# Side-chain substitutions in a minibinder for low molecular weight phosphotyrosine protein phosphatase

The target was low molecular weight phosphotyrosine protein phosphatase.

Target sequence: MCACVAQERFRRAQWAPECARGKMAEQVPKSVLFVCLGNICRSPIAEAVFRKLVTDQKLSDHWRIDSAATSTYEIGNPPDYRGQSCMKKHGVPMNHTARQVTKEDFATFDYILCMDESNLRDLNRKSNQIKNCKAKIELLGSYDPQNQLIIEDPYYGSESDFETVYQQCVRCCRAFLEKAR

Starting binder sequence: MKKYKFTVKEVITMMEEQIDRMEYKIKKLYKKAKKGDKEAEKNLKEFLKRFRGDMEEMLEHLEEAVKRELQ

Here is the predicted structure of the unmutated complex.
Amino acid sequence: MCACVAQERFRRAQWAPECARGKMAEQVPKSVLFVCLGNICRSPIAEAVFRKLVTDQKLSDHWRIDSAATSTYEIGNPPDYRGQSCMKKHGVPMNHTARQVTKEDFATFDYILCMDESNLRDLNRKSNQIKNCKAKIELLGSYDPQNQLIIEDPYYGSESDFETVYQQCVRCCRAFLEKAR
Amino acid sequence: MKKYKFTVKEVITMMEEQIDRMEYKIKKLYKKAKKGDKEAEKNLKEFLKRFRGDMEEMLEHLEEAVKRELQ
């Protein structure tokens, strides 16, 4: 690799974007996809909480962040209004349109973090049908320092269930960011 | 928002998913309401109303999907 010595001198003279290509591989963003059944109640909250955490720490350029559903039912819908109200109360921006997990998601995300065991079973089934699964598929709740492993579906619940989801997502996303930075 | 066009198979799958949600939630809320939890009793009533609406919507999607696929 003695050719790199010549490129260093060229960069010193003017610019060396070709040498920066190797260093840009170290700058490739890490990526996380939050997943729940419908992508309107839990995973948009997790996505928004994590996006705020990385933004507040000035890490936005280091992360690709999204959320998705295992089911098709809510495709095209915004987050549940109760979740929107909860996030507004906490000052966390949330803007998302529900979509289903794709085969490309398994090949391109570093982490797929889901909410409950039904999500995990569905995701593992889908990933077994894919030869190039890059993603680590885990329960988001496995990061909870309070050991509340399952982030329960609040769809048929009350506004207090959405607050519980929010608090779980805050704890889990903080712990996840600490371990993955 | 433009409505996503579901297949018959997709609607059947989403109905199954919603029944699973119903089963889980009923077990949890009914246990609490039986013990006299008035909030759980109220939530159970709202849950059942919402579930009925969801199932009615899914039946409409099923009918539409059947019409499209029989053409």

Nothing was measured at the bench; all structures and effects on binding were predicted by a model.

1. The M22A mutant was set against the starting design, the first reference, and its predicted binding was superior. In the binder's first helix, M22 had made no lasting contact with the target, whereas alanine just grazed target Y156. With so little contact gained, the benefit probably came from removing bulk near this tyrosine. The mutant became the reference.

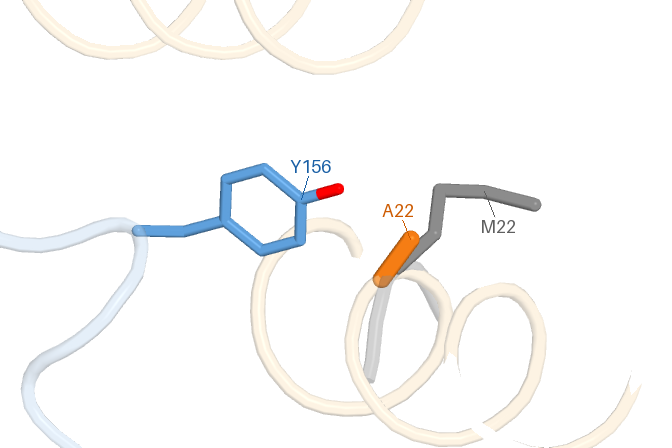
M22A beside target Y156, with the old side chain in gray, the new one in orange and the target residue in blue. Each close-up shows one of several predicted models, with close polar atoms joined by dashes; some don't hold up in repeat predictions, and the text doesn't count them.

2. When K25I was introduced into the first helix, the modelled complex was far weaker. The long, flexible lysine had rested against target Y156, but with isoleucine the binder could not be placed reliably. A shorter side chain that branches next to the backbone may have fitted this site poorly. The reference was unchanged.

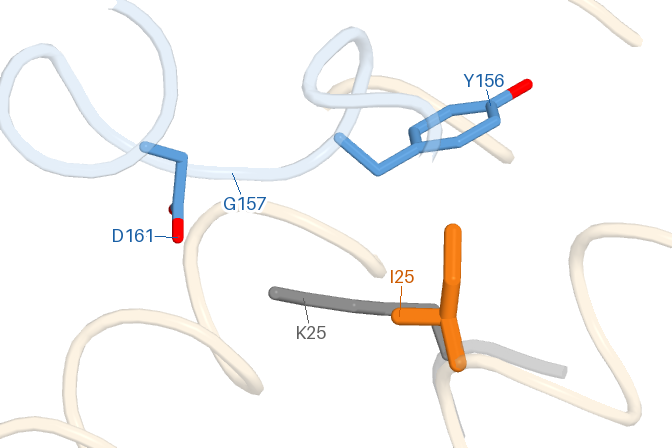
K25I with target Y156, G157 and D161.

3. Incorporating K25W was predicted to boost affinity. Tryptophan preserved the contact with target Y156, extended the packing to D153, P154 and G157 in the same loop, and hydrogen-bonded to the D153 backbone. Its indole ring offers both a broad, flat face and an NH donor, a combination that apparently suited this loop. W25 was carried forward.

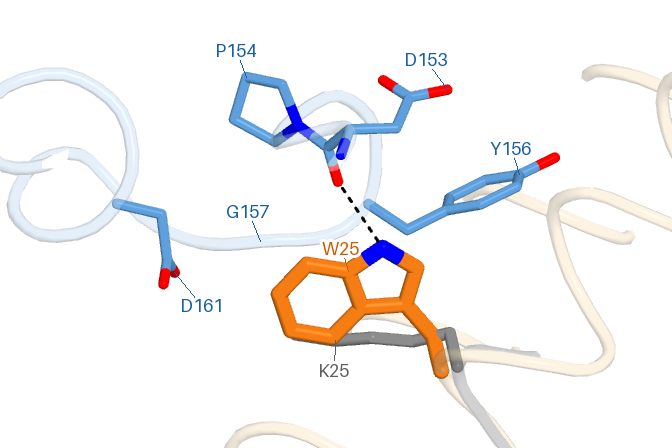
K25W with target D153, P154, Y156, G157 and D161.

4. In the F6L/F47W mutant, the binder's computed hold on the target was far weaker. F6, in a binder loop, had lain against target T72 and Y73, and F47, in the second helix, against target Y156. No dependable bound arrangement emerged for the mutant. Losing one ring, enlarging the other, or both could have been responsible, and neither substitution was kept.

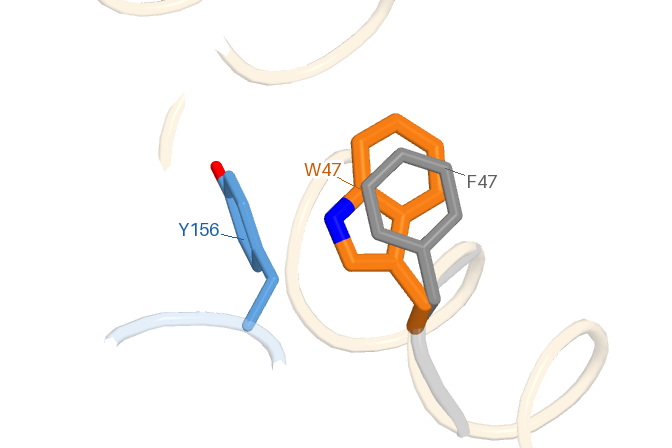
F47W near target Y156, with the mutant superimposed on the earlier design's pose.

5. M14I likely favored complex formation, according to the model. Methionine and isoleucine at this first-helix position both packed against target Y73, but binder Q18 now joined that packing, while binder M1 lost its contact with target G76. A less flexible hydrophobic side chain may have given the tyrosine a better-defined surface to rest on. I14 entered the reference.

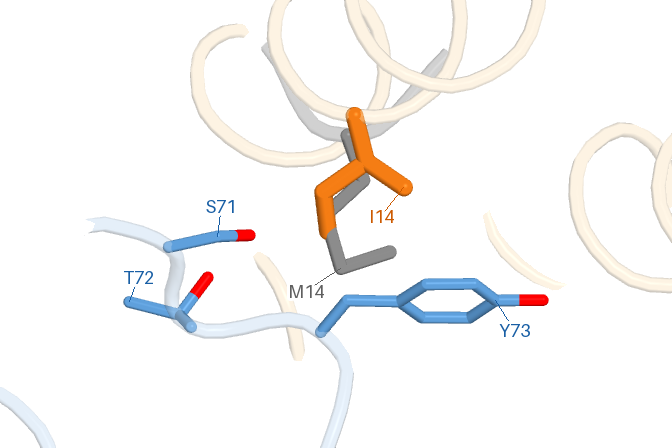
M14I with target S71, T72 and Y73.

6. The M1Q mutant was compared with the reference, and its predicted binding was essentially indistinguishable. The binder's N-terminal methionine had only brushed target G76 and N77, and glutamine made no persistent contact. Binder R21 gained packing against target D153 without evident benefit. The terminal side chain seemed to contribute little, and M1 stayed.

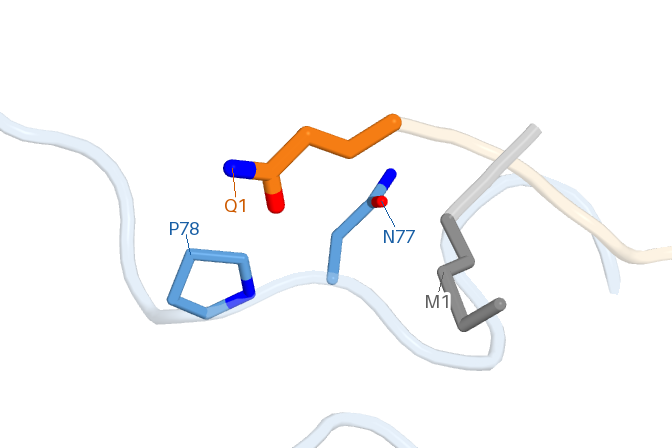
M1Q with target N77 and P78.

7. When F47L was introduced into the second helix, the modelled complex was tighter. Leucine packed against target Y156, as phenylalanine had. Binder A22 now also settled against that ring, although binder W25 lost its contact with target P154. The smaller side chain may have let the tyrosine sit more snugly between the two helices. L47 was retained.

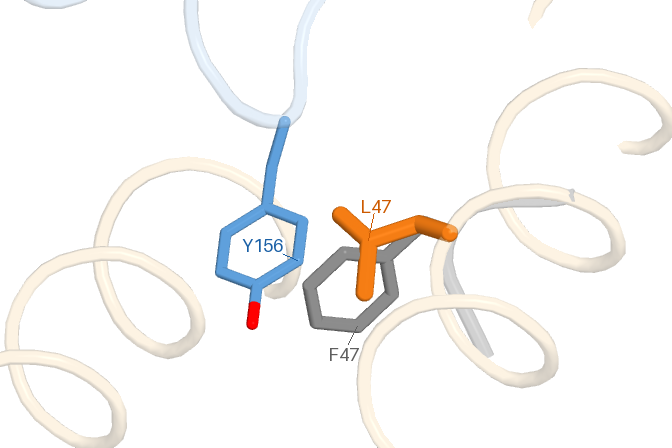
F47L beside target Y156.

8. Incorporating R21E and M58V together was predicted to reduce affinity sharply. In the first helix, R21 had formed a salt bridge with target D153 and lain against L37, Y155 and Y156; in the second, M58 had contacted target Y73. The mutant bound in a different orientation, with E21 just reaching target S118 and V58 making no stable contact. Charge reversal was a plausible cause, but this mutant could not separate the two effects. Both substitutions were dropped.

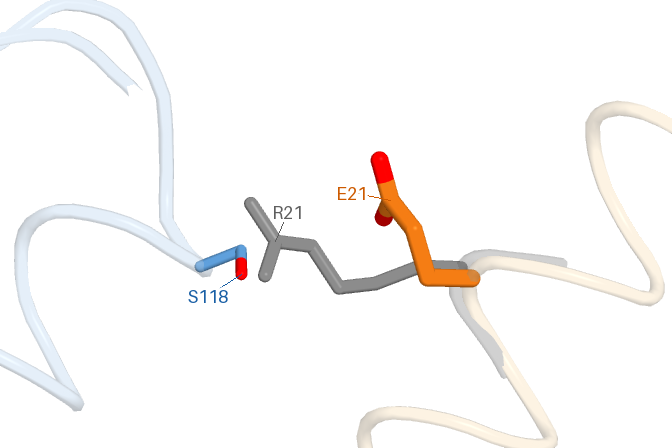
R21E near target S118, with the old binder superimposed on the new pose.

9. In the L47F/F51L mutant, the binder's predicted hold was weaker. Both second-helix positions still contacted target Y156, but binder A22 no longer packed against it, and binder R50 lost a salt bridge to target D80. Renewed packing of binder W25 against target P154 and a salt bridge from binder K28 to target D161 did not compensate. Because L47F undid an earlier gain, the effect of F51L itself remained uncertain. The reference kept L47 and F51.

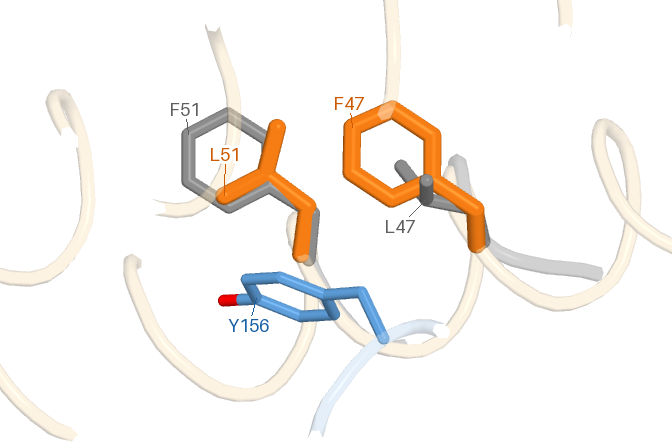
L47F and F51L beside target Y156.

10. W25T was predicted to disfavor complex formation. In the reference, tryptophan covered target Y156, G157 and D161 and hydrogen-bonded to the D153 backbone. Threonine only skimmed Y156, and a new contact between binder M1 and target N77 did not make up the loss. As with isoleucine, a short, branched side chain seemed unable to reach across this loop. W25 remained.

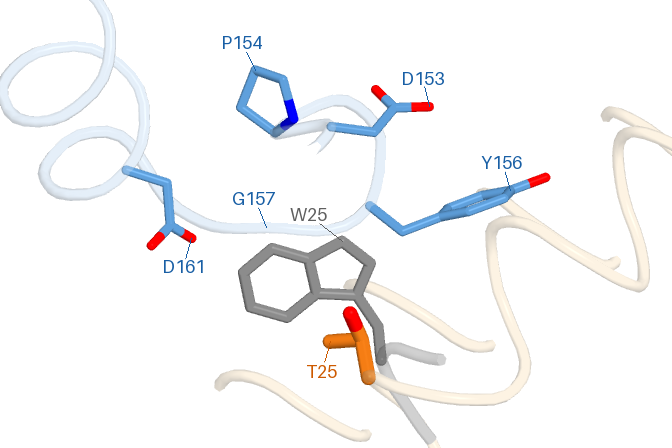
W25T with target D153, P154, Y156, G157 and D161.

11. The A22Y mutant was set against the reference, and its computed binding was far inferior. Alanine had fitted against target Y156, whereas tyrosine left the binder without a trustworthy placement. The large ring probably competed for the space that Y156 occupied, consistent with the earlier advantage of alanine over methionine. A22 was kept.

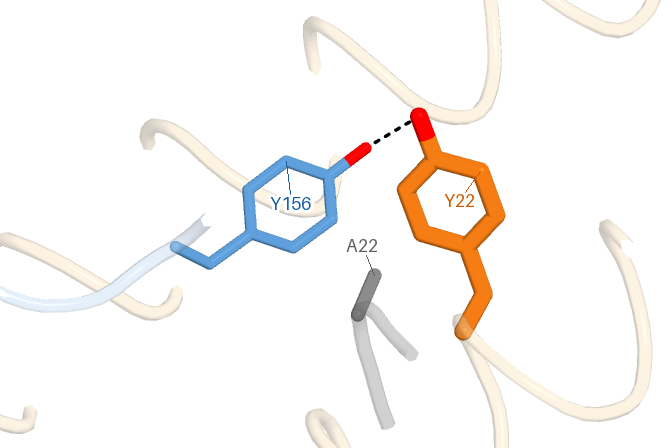
A22Y beside target Y156.

12. When A33V and M58I were introduced together, the predicted complex was tighter. Position 33, in the first helix, had no consistent target contact before or after, while I58 took over methionine's packing against target Y73. Binder W25 gained contact with target E152, and binder R50 lost both its salt bridge to target D80 and its hydrogen bond to the target Y155 backbone. Although only position 58 lay at the interface, neither substitution was tested alone, so the gain belonged to the pair. Both were carried forward.

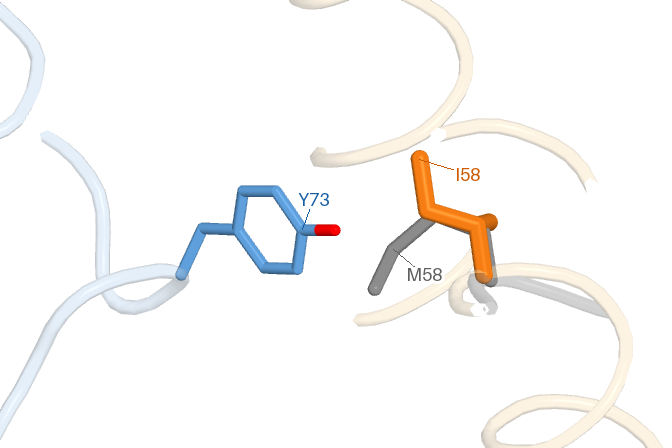
M58I beside target Y73.

13. Incorporating R50E into the second helix was predicted to reduce affinity greatly. Arginine had packed against target Y155 and Y156 despite lying near the positive charge of target R82. Glutamate might in principle have paired with R82, but the binder shifted, and E50 instead hydrogen-bonded to target T72 and Q100 and rested against T72. Arginine's contact with the two rings apparently outweighed any repulsion. R50 stayed.

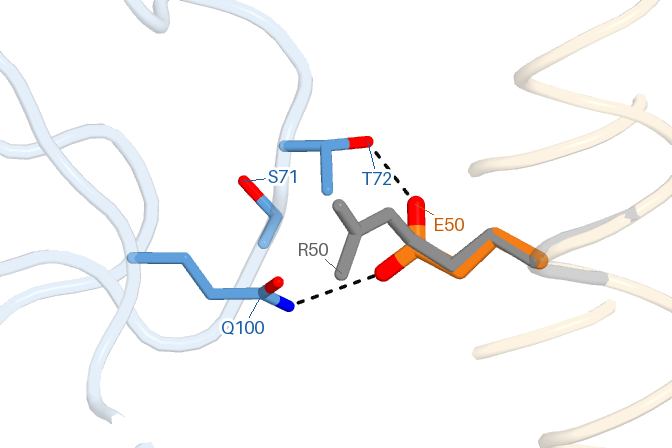
R50E with target S71, T72 and Q100, the old binder overlaid on the new pose.

14. In the I14V mutant, the binder's modelled hold was about the same. Valine, one carbon smaller, still packed against target Y73, whose hydrogen-bond partner on the binder switched from E57 to D54. Isoleucine's extra carbon thus appeared dispensable, but with no clear gain the reference retained I14.

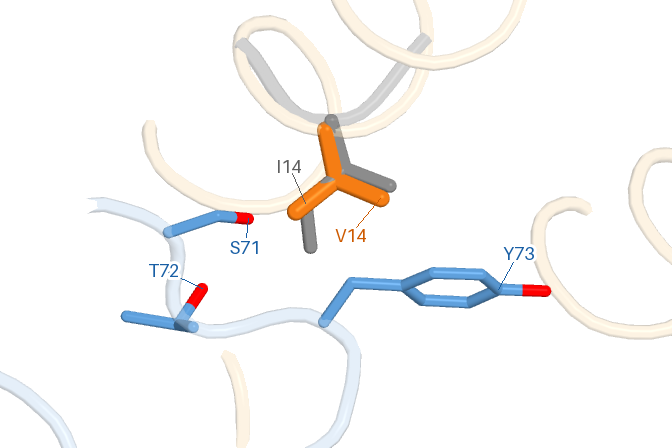
I14V with target S71, T72 and Y73.

15. R21E on its own was predicted to disfavor complex formation strongly. The salt bridge to target D153 and the packing against L37, Y155 and Y156 disappeared, and the binder adopted another orientation in which E21 had no regular partner. Glutamate is shorter than arginine and would presumably repel D153. This substitution was therefore sufficient for a large loss without M58V, and it was discarded.

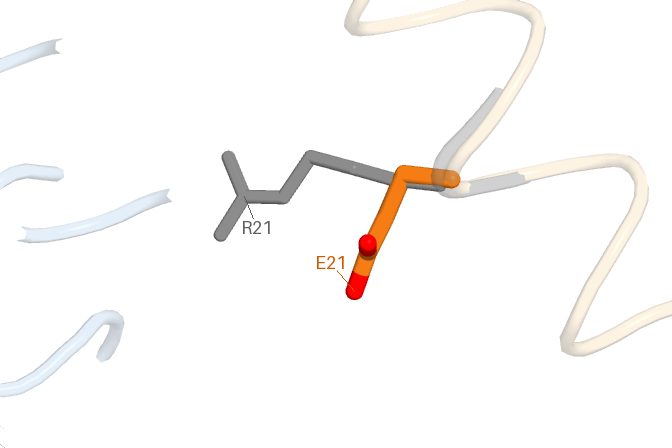
R21E with the old binder overlaid on the new pose and no target residue near enough to be drawn.

16. The I14W mutant was set against the reference, and its predicted binding was much the same. Tryptophan still contacted target Y73, but its neighbors rearranged. Binder E17 gained packing against Y73 and lost its hydrogen bond to target S71, binder Q18 moved its packing from Y73 to target Y156, and binder E57 lost its hydrogen bond to Y73. The site seemed to have room for a large ring, with gains and losses roughly cancelling. I14 was retained.

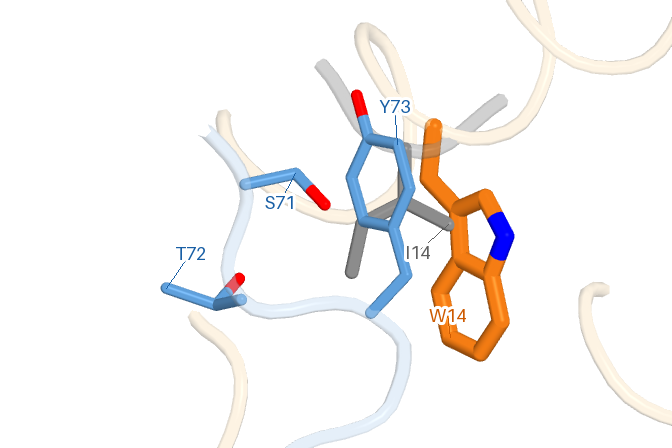
I14W with target S71, T72 and Y73.

The best design overall was mutant 12, which carried M14I, M22A, K25W, A33V, F47L and M58I. It was predicted to bind far better than the starting design, and its interface was modelled with confidence.

Final binder sequence: MKKYKFTVKEVITIMEEQIDRAEYWIKKLYKKVKKGDKEAEKNLKELLKRFRGDMEEILEHLEEAVKRELQ

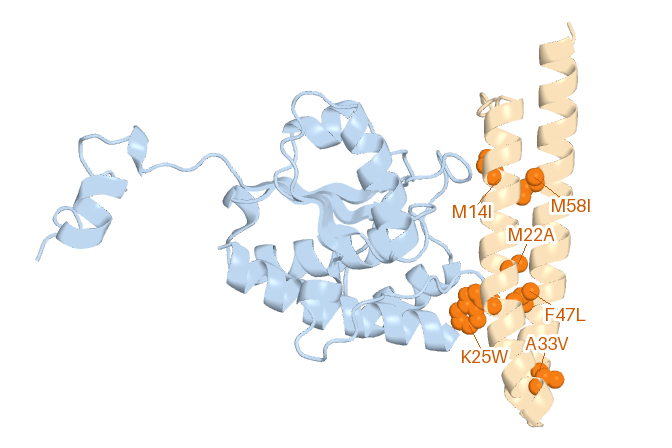
The final complex, with the target in pale blue, the binder in pale orange and the side chains that differ from the start as orange spheres.

Taken together, the predictions favored a binder that surrounded the tyrosines of two target loops. Around target Y155 and Y156, size appeared to matter: the preferred binder residues were a small alanine at 22, a broad, hydrogen-bonding tryptophan at 25 and leucine rather than phenylalanine at 47. Arginine was strongly favored over glutamate at 21 and 50, where it lay against both rings, with R21 also pairing with target D153. Binder F51 added packing, Q18 and D54 supplied hydrogen bonds, and Y24 and K28 engaged target E152, although none of these was varied alone.

Around target Y73, the predictions favored hydrophobic packing with more latitude in size. Isoleucine surpassed methionine at binder position 14, and valine and tryptophan served about as well as isoleucine. Binder F6, E57 and I58 also lined this patch, with I58 supported only in combination with V33. The changes to avoid, by these predictions, were acidic residues at 21 or 50, bulk at 22, short branched side chains at 25, and the pairs F6L/F47W and L47F/F51L.